Mutations at the interface between a minibinder and ribonuclease VapC20

Target, ribonuclease VapC20 from Clostridia: MKKLFVDTSAWVAVVNRRDQYHTIAAPFYKKALKEYGQLLTTNLVAAETYVLLRLDSGLDVALGWWEKISASLKIQVVYIDSDITTEAVKLLRKFDDQTFSLTDAVSFKVMERGGIEEAFAFDVHFKVAGFTMLP

Starting design, a 73-residue minibinder: SLVAFLTVSVYANAYNFRLDRALADPDSTAEQRYKILRGMRDAADALAARFGEDAVRSMVREIPEWQRILDAQ

Here is the predicted structure of the unmutated complex.
């Protein structure tokens, strides 16, 4: 069963019609919901996405998005714990020549643990980390 | 603490993402960019009030825009 990780940059692009990647991201998201067995994200990615939507589009849009992804049977929000956070910090120390955020490092560890090779993202950090960026 | 670290990281990343998108957008206005910077300052003040200024500075050390905002006070 094929899995796809979804990053903040992709969520924003799907939801915000004014995002520079919207015309690419929106149809890809619809296709991905049909073609992948599961879409995964993290509660850190979700929190970042919520903040961005709240600021750009208001409370109703941000909460509406959160409610939709939380109710979806296709989308799993992985809630991080101290174990994943510890591993993510080790990754940041190991790649100290990169500008990875903590959220990036957590995403990479979730993908590694889940055997997920593909990311729906517009942030080149996923390619730098060795993952396949889609679309 | 872990809670402070995650909270600061999420807000720092979200605002940096928003600012980076606005700076890259040729159609963004100075007013839009100012609103983002103002929001960042308000968030920095709230985080510092909650967790302490030194802790927030340590947690956003690799993010120059946040260092500038914290230094502006």
């Amino acid at each position: 069963m094929k899995k796809l990780f979804v990053d903040t940059s992709a969520w924003v692009a799907v939801v915000n019609r004014r995002d520079q990647y919207h015309t690419i991201a929106a149809p890809f998201y619809k296709k991905a919901l049909k073609e992948y067995g599961q879409l995964l994200t993290t509660n850190l990615v979700a929190a970042e996405t919520y903040v961005l939507l709240r600021l750009d589009s208001g409370l109703d849009v941000a909460l509406g998005w959160w409610e939709k992804i939380s109710a979806s049977l296709k989308i799993q929000v992985v809630y991080i714990d101290s174990d994943i956070t510890t591993e993510a910090v080790k990754l940041l120390r190991k790649f100290d020549d990169q500008t990875f955020s903590l959220t990036d490092a957590v995403s990479f560890k979730v993908m590694e643990r889940g055997g997920i090779e593909e990311a729906f993202a517009f942030d080149v950090h996923f390619k730098v980390a060795g993952f396949t960026m889609l679309p | 603490s872990l809670v402070a670290f995650l909270t600061v990281s999420v807000y720092a990343n979200a605002y940096n993402f928003r600012l980076d998108r606005a700076l890259a957008d040729p159609d963004s206005t100075a007013e839009q960019r100012y609103k983002i910077l103002r929001g960042m300052r308000d968030a920095a003040d709230a985080l510092a009030a909650r967790f302490g200024e030194d802790a927030v500075r340590s947690m956003v050390r690799e993010i120059p825009e946040w260092q500038r905002i914290l230094d502006a006070q």

The site on the target was mostly helical. Its helices contributed the nonpolar V12, L44, A47, V51, L52, L55, V89 and L102, the polar S9, S82, T85 and T103, and the acidic E48 and D56, while loops added D19, I80 and S101. All structures were predicted and all outcomes calculated from their interfaces, with nothing measured. Each variant was made from, and compared with, the working design, meaning the best one so far. Mutations always refer to the binder.

The first variant was V10W+A14K. The starting design could not be placed reliably on the target, so binder V10 and A14 had no assignable contacts. The pair was predicted to be harmful and was dropped. The variant could not be placed either, leaving no structural explanation.

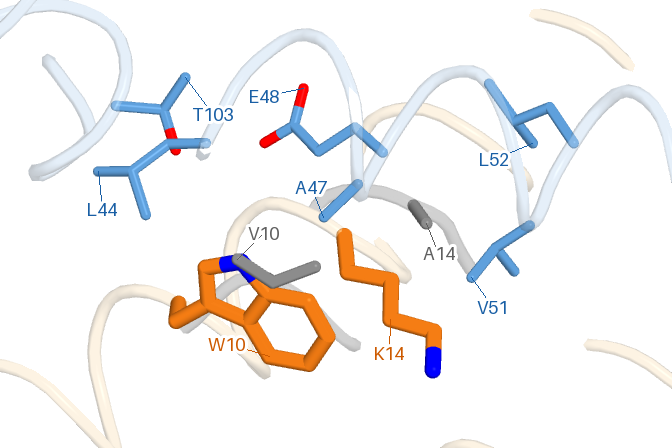
V10W+A14K near target A47, E48, V51 and L52, with old side chains in gray, new ones in orange and target residues in blue. Here and below, any dashes link polar atoms that lie close in one sampled model; a bond that most other predictions lack is treated as absent in the text.

N13Y+Y15W enlarged two other residues of the binder's first helix, whose partners were likewise unknown. It was inferior by the score, and the starting design was retained. The added aromatic surface did not produce a defined binding mode.

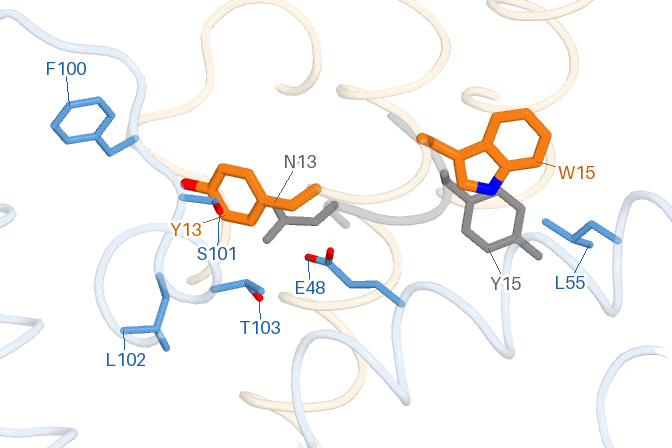
N13Y+Y15W with target E48, L55, S101, L102 and T103.

F5L+A14V replaced a ring and a methyl group, neither with known contacts, by branched aliphatic side chains. The calculation favored this variant, which became the working design. The binder now had a defined position, with its L5 against target L102 and its V14 against target E48, V51 and L52. Valine may fill this largely nonpolar patch better than alanine, and leucine may fit more easily than phenylalanine, but the two contributions were not separated.

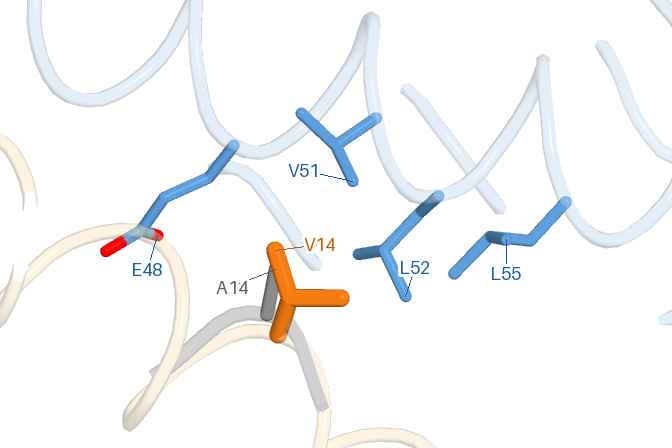
A14V beside target E48, V51, L52 and L55.

In L2P+N13Q, the original leucine had touched target T85, while the asparagine had rested on target E48 and formed hydrogen bonds to E48, S101 and T103. The change was expected to reduce affinity and was not kept. No reliable complex was obtained. Glutamine may be too long to reproduce those hydrogen bonds, and proline may have altered the start of the helix.

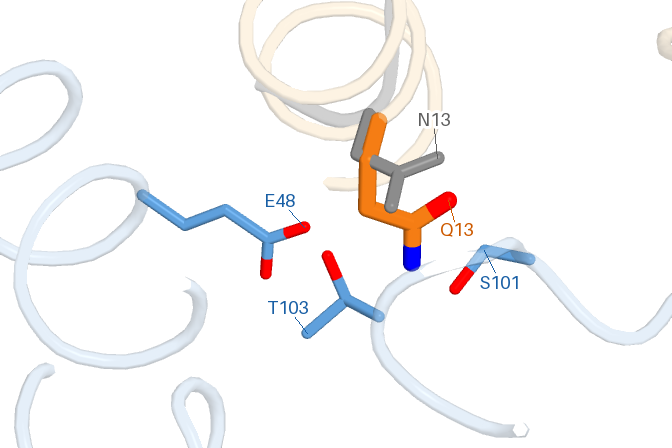
N13Q with target E48, S101 and T103.

L2Y+R18L changed the same leucine beside target T85, along with an arginine that lay against target L52 and L55 and formed a salt bridge with D56. The pair was predicted to be tolerated, with no clear gain, so the working design stood. Binder Y2 reached target S82 as well as T85, whereas binder L18 touched only target L52. A gain at one end may have offset a loss at the other, or both effects may have been small.

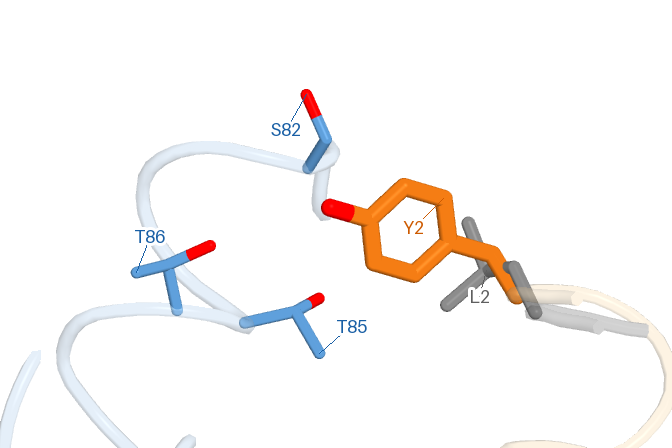
L2Y near target S82, T85 and T86.

S9F+R18H replaced a small serine next to target L102 and the arginine that reached target L52, L55 and D56. It was predicted to be severely damaging and was discarded. The binder's placement became uncertain. Because the salt bridge had just been lost without a net penalty, crowding by phenylalanine was a plausible cause, although histidine could also have contributed.

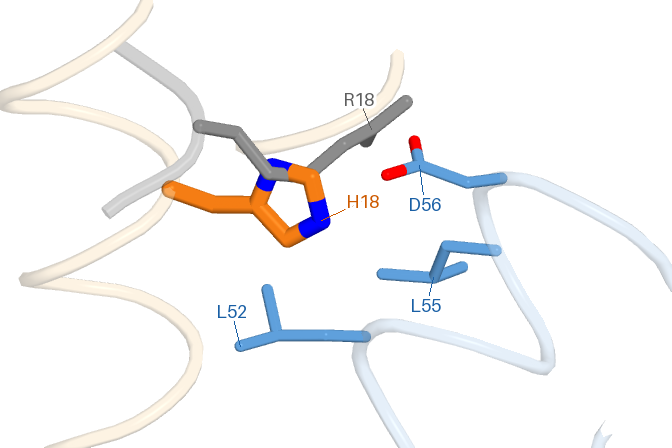
R18H with target L52, L55 and D56.

S9D+F17I altered the serine beside target L102 and a phenylalanine that covered target S9, V12 and L52. The calculation rated it about level with the working design, which was retained. Binder D9 still touched target L102 and gained hydrogen bonds to the L102 and T103 backbone and the T103 side chain, but sat near the like charge of target E48. Binder I17 reached only target L52, and binder R21 lost contact with target Y21. The new hydrogen bonds may have been balanced by repulsion and reduced packing.

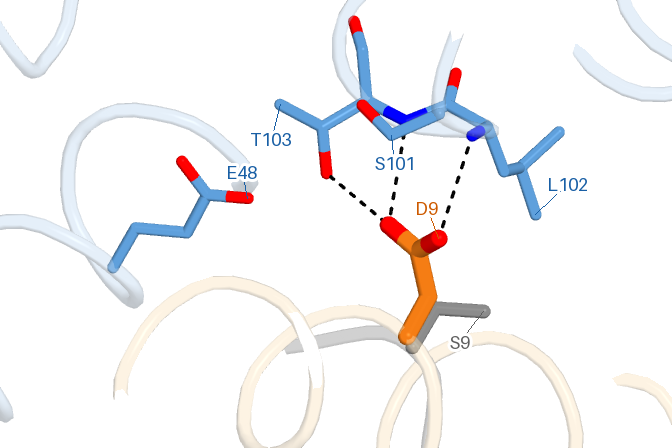
S9D among target E48, S101, L102 and T103.

Y11V+V14A shortened a tyrosine that lay on target V51 and a valine that contacted target E48, V51 and L52. This variant was disfavored by the calculation and set aside. It had no dependable position on the target, possibly because both mutations withdrew nonpolar surface from around target V51.

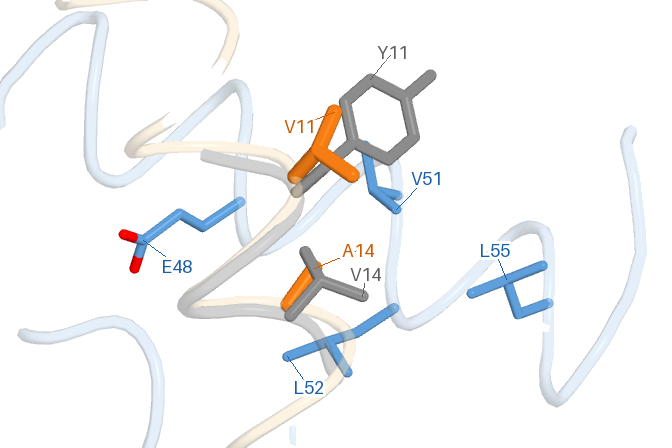
Y11V+V14A with target E48, V51, L52 and L55.

L5F+F17A restored the original phenylalanine where leucine had met target L102, and removed the ring that spanned target S9, V12 and L52. A large loss of affinity was predicted, and neither mutation was kept. The complex was no longer well defined. Isoleucine had been tolerated at binder position 17, so alanine may be too small there, phenylalanine may fit poorly at position 5, or both.

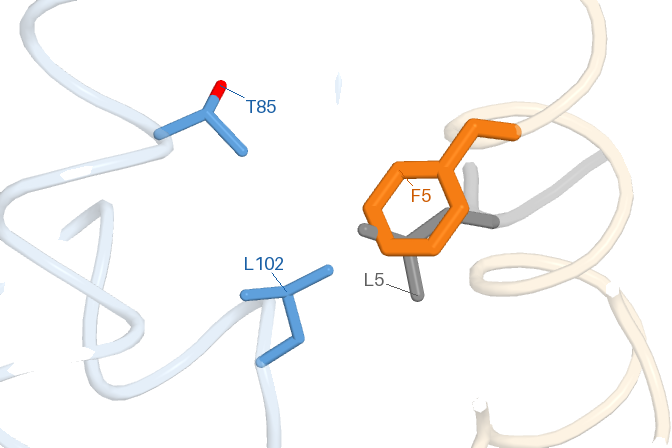
L5F near target T85 and L102.

Y11W+R18P exchanged the tyrosine on target V51 and the arginine on target L52, L55 and D56. It was far inferior by the score and was rejected. No contacts could be assigned with confidence. Proline lacks the backbone NH needed for a helical hydrogen bond and probably disturbed the first helix, though the bulk of tryptophan could not be excluded as a cause.

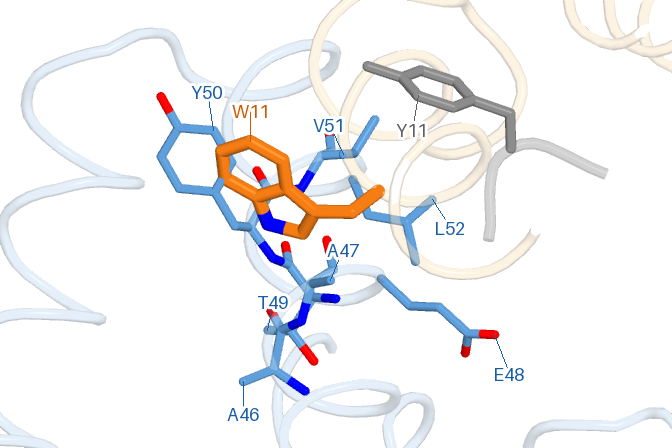
Y11W near target A47, Y50 and V51, with the variant superimposed on the earlier design's pose.

S9L+N13L put leucines in place of the serine beside target L102 and the asparagine bonded to target E48, S101 and T103. The calculation strongly disfavored the pair, leaving the working design unchanged. The variant found no reliable binding mode. Leucine side chains cannot form hydrogen bonds, so they may have crowded this polar part of the target while leaving its groups without partners.

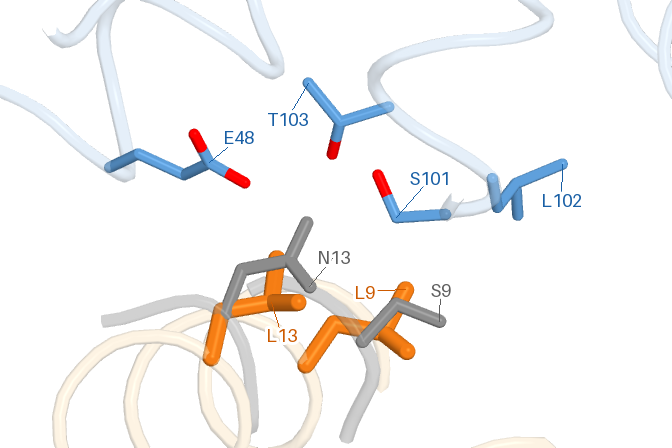
S9L+N13L with target E48, S101, L102 and T103.

N13V+R18Y changed the same asparagine at target E48, S101 and T103, together with the arginine at target L52, L55 and D56. It was expected to reduce affinity sharply and was not adopted. Again the binder could not be placed with confidence. Removing a hydrogen-bond network and a salt bridge together was a likely reason.

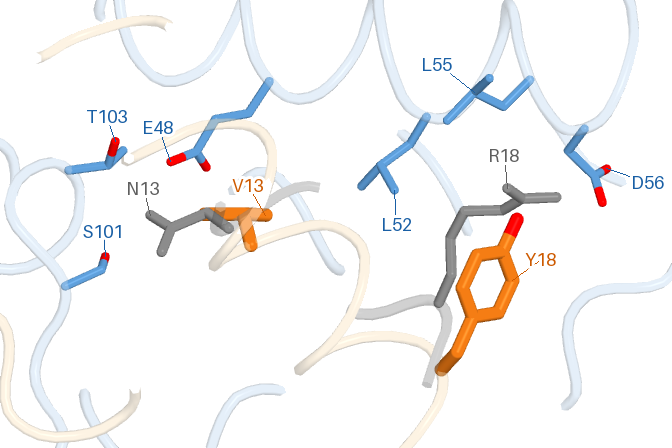
N13V+R18Y with target E48, L52, L55, D56, S101 and T103.

D20R+P64A involved one residue in the binder's first helix and one in its third, neither in steady contact with the target. The pair was predicted to be highly advantageous, and it joined F5L+A14V in the working design. Neither new residue made a steady contact either, so direct interactions did not explain the gain. Alanine may have stabilized the third helix, and the charge reversal may have suited a site with several acidic residues, but neither idea was tested alone.

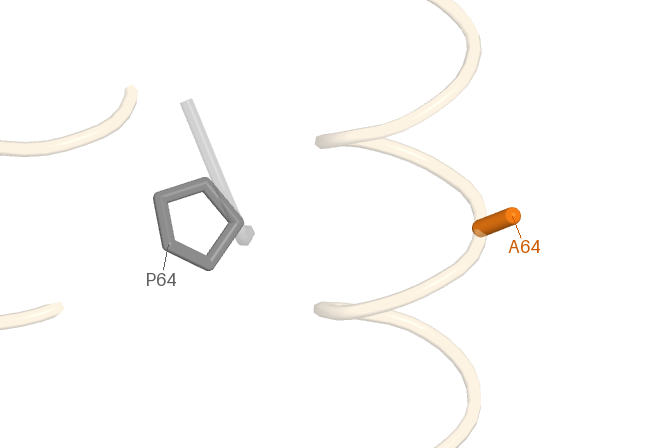
P64A, with the old binder superimposed on the new pose and no target residue close enough to be drawn.

N13H+R21T was made on this new background, where the asparagine touched and hydrogen-bonded to target E48, and the arginine formed a salt bridge with target D19 and leaned on target Y21. The variant was predicted to be very harmful and was dropped. Binder H13 kept both interactions with target E48, but binder T21 had no steady partner, and binder R18 lost its salt bridge to target D56. The loss of two charge pairs may account for much of the penalty.

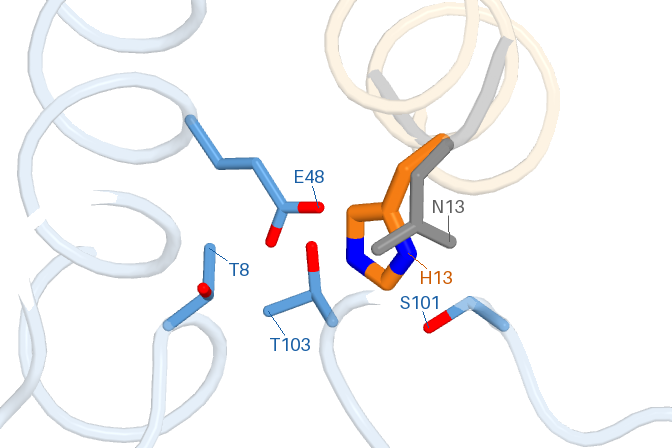
N13H beside target T8, E48, S101 and T103.

S9H+V14R enlarged the serine next to target L102 and the valine seated among target E48, V51 and L52. By the score it fell far below the working design, which stood. Its position on the target was unresolved. Despite the nearby target E48, a long, charged arginine probably fit poorly in the space valine had occupied, and histidine may have been too bulky for binder position 9.

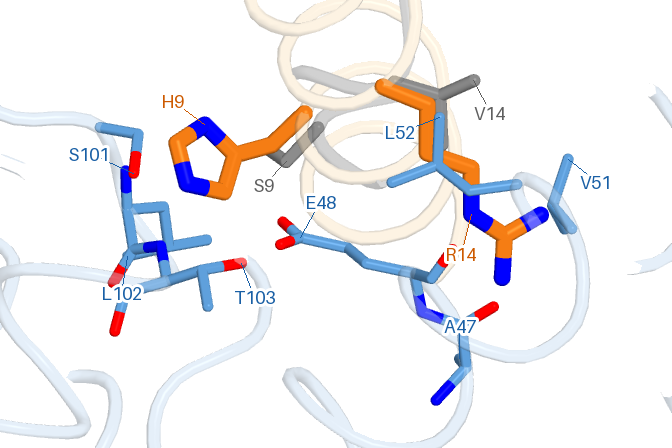
S9H+V14R near target E48, V51, L52 and L102, with the variant overlaid on the earlier design's pose.

L5E+Y15M replaced the leucine against target L102 and a tyrosine that only grazed target L55. It was predicted to be highly damaging and was discarded. Binder E5 made only marginal contact with target L102, binder M15 had no steady contact, and binder Y11 came away from target V51. Glutamate is a poor partner for leucine, and binder Y15 may have helped indirectly by positioning Y11 one helical turn away.

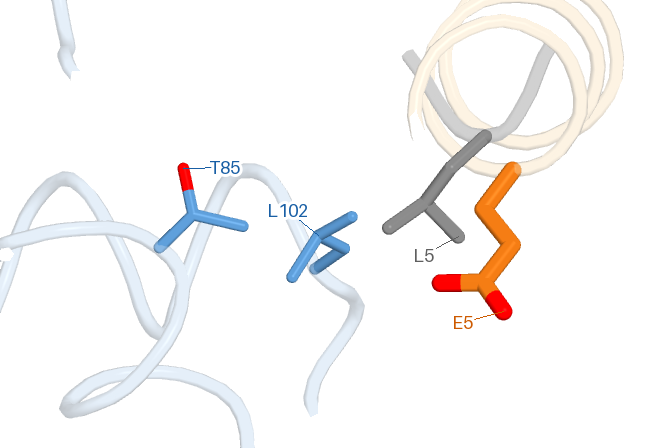
L5E with target T85 and L102.

S9D+R18P changed the serine at target L102 and the arginine at target L52, L55 and D56. The calculation weighed heavily against it, and it was not kept. No trustworthy complex emerged. S9D had been tolerated alongside F17I on an earlier background, whereas both variants containing R18P fared very poorly, which pointed to helix disruption by proline as the likelier cause.

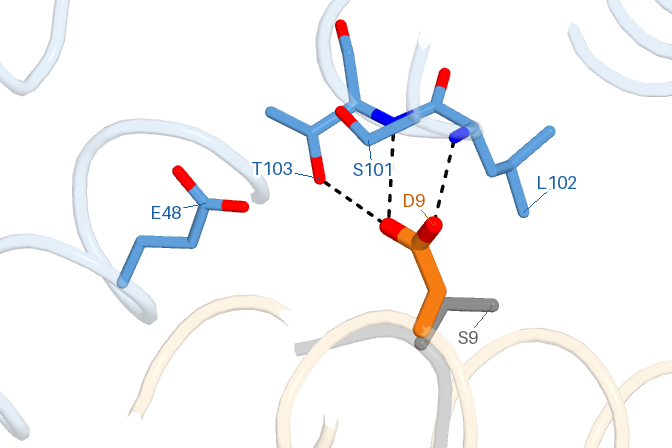
S9D next to target E48, S101, L102 and T103.

L2E+Q32E introduced glutamates in place of the leucine touching target T85 and a second-helix glutamine with no steady target contact. It was expected to enhance affinity and became the working design. Binder E2 lay against target S82 and T85 and hydrogen-bonded to both, while binder E32 had no steady partner. A carboxylate suits two hydroxyl-bearing residues, making L2E the more evident explanation, although an indirect effect of Q32E remained possible.

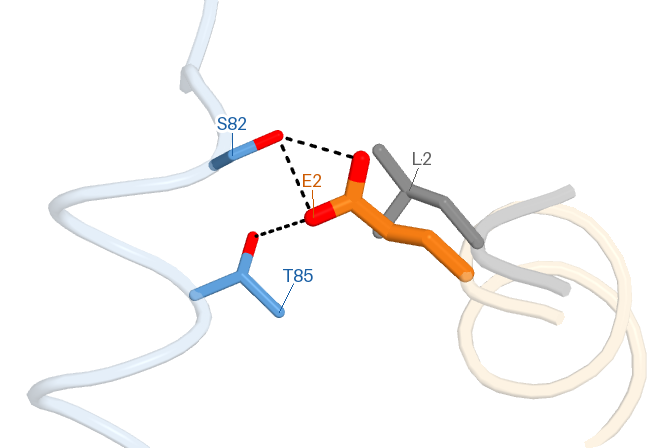
L2E with target S82 and T85.

F17Y+R21H added a hydroxyl to the ring covering target S9, V12 and L52, and replaced the arginine paired with target D19. This variant was inferior by the score and was not adopted. Binder Y17 retained target S9 and L52 but lost V12, and binder H21 merely brushed target Q20. Histidine is shorter than arginine and mostly uncharged, so the missing salt bridge and the reduced packing may both have mattered.

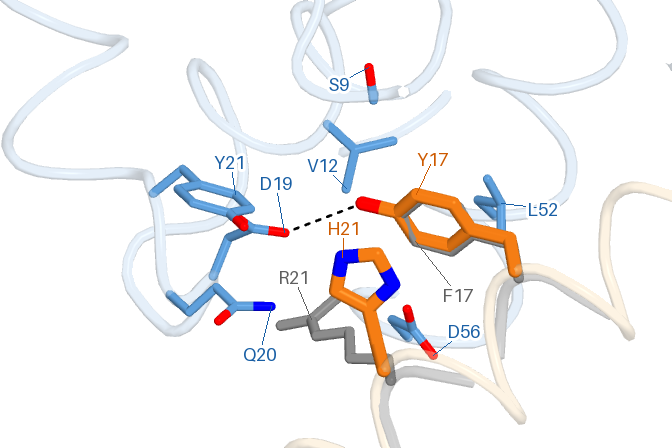
F17Y+R21H with target S9, V12, D19, Q20 and L52.

The best design overall carried L2E+F5L+A14V+D20R+Q32E+P64A. It was far superior to the starting design by the score, and its interface was predicted with confidence.

Its sequence was: SEVALLTVSVYANVYNFRLRRALADPDSTAEERYKILRGMRDAADALAARFGEDAVRSMVREIAEWQRILDAQ

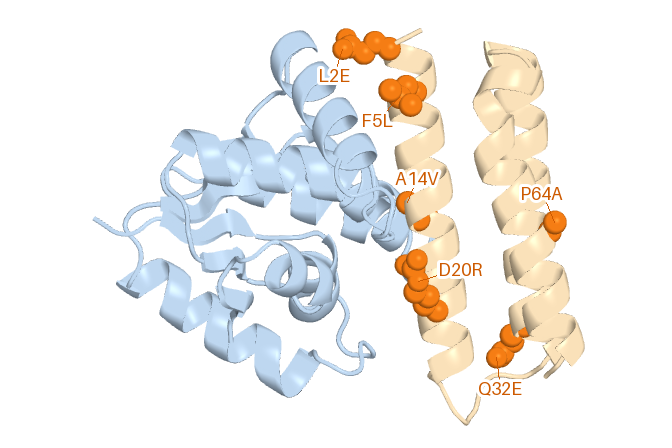
The whole final complex, with the target in pale blue, the binder in pale orange and side chains that differ from the start as orange spheres.

The predictions favored a binder that lays one continuous helix across the site, with a nonpolar face at its center. That face comprised binder L5 on target L102, binder L6 on target L44 and I80, binder V10 on target A47 and E48, binder Y11 on target V51, binder V14 on target E48, V51 and L52, and binder F17 on target S9, V12 and L52. Moderately sized aliphatic side chains were preferred at binder positions 5 and 14, and a substantial hydrophobic one at 17. Near target E48 and L102, compact polar residues were favored: serine at binder position 9, with aspartate tolerated in one pairing, and asparagine at 13. Polar contacts flanked this face, with binder E2 hydrogen-bonded to target S82 and T85 at one end, and binder R18 and R21 paired with target D56 and D19 at the other, although leucine was tolerated at 18 in one variant. Outside the contact face, D20R+P64A brought a large predicted gain.

The calculation disfavored variants with proline in the binding helix, bulky residues at binder position 9, any tested replacement of binder N13 or R21, charge at positions 5 or 14, or much smaller side chains along the nonpolar face. Because every variant carried two mutations, these preferences for single positions remain inferences from paired changes.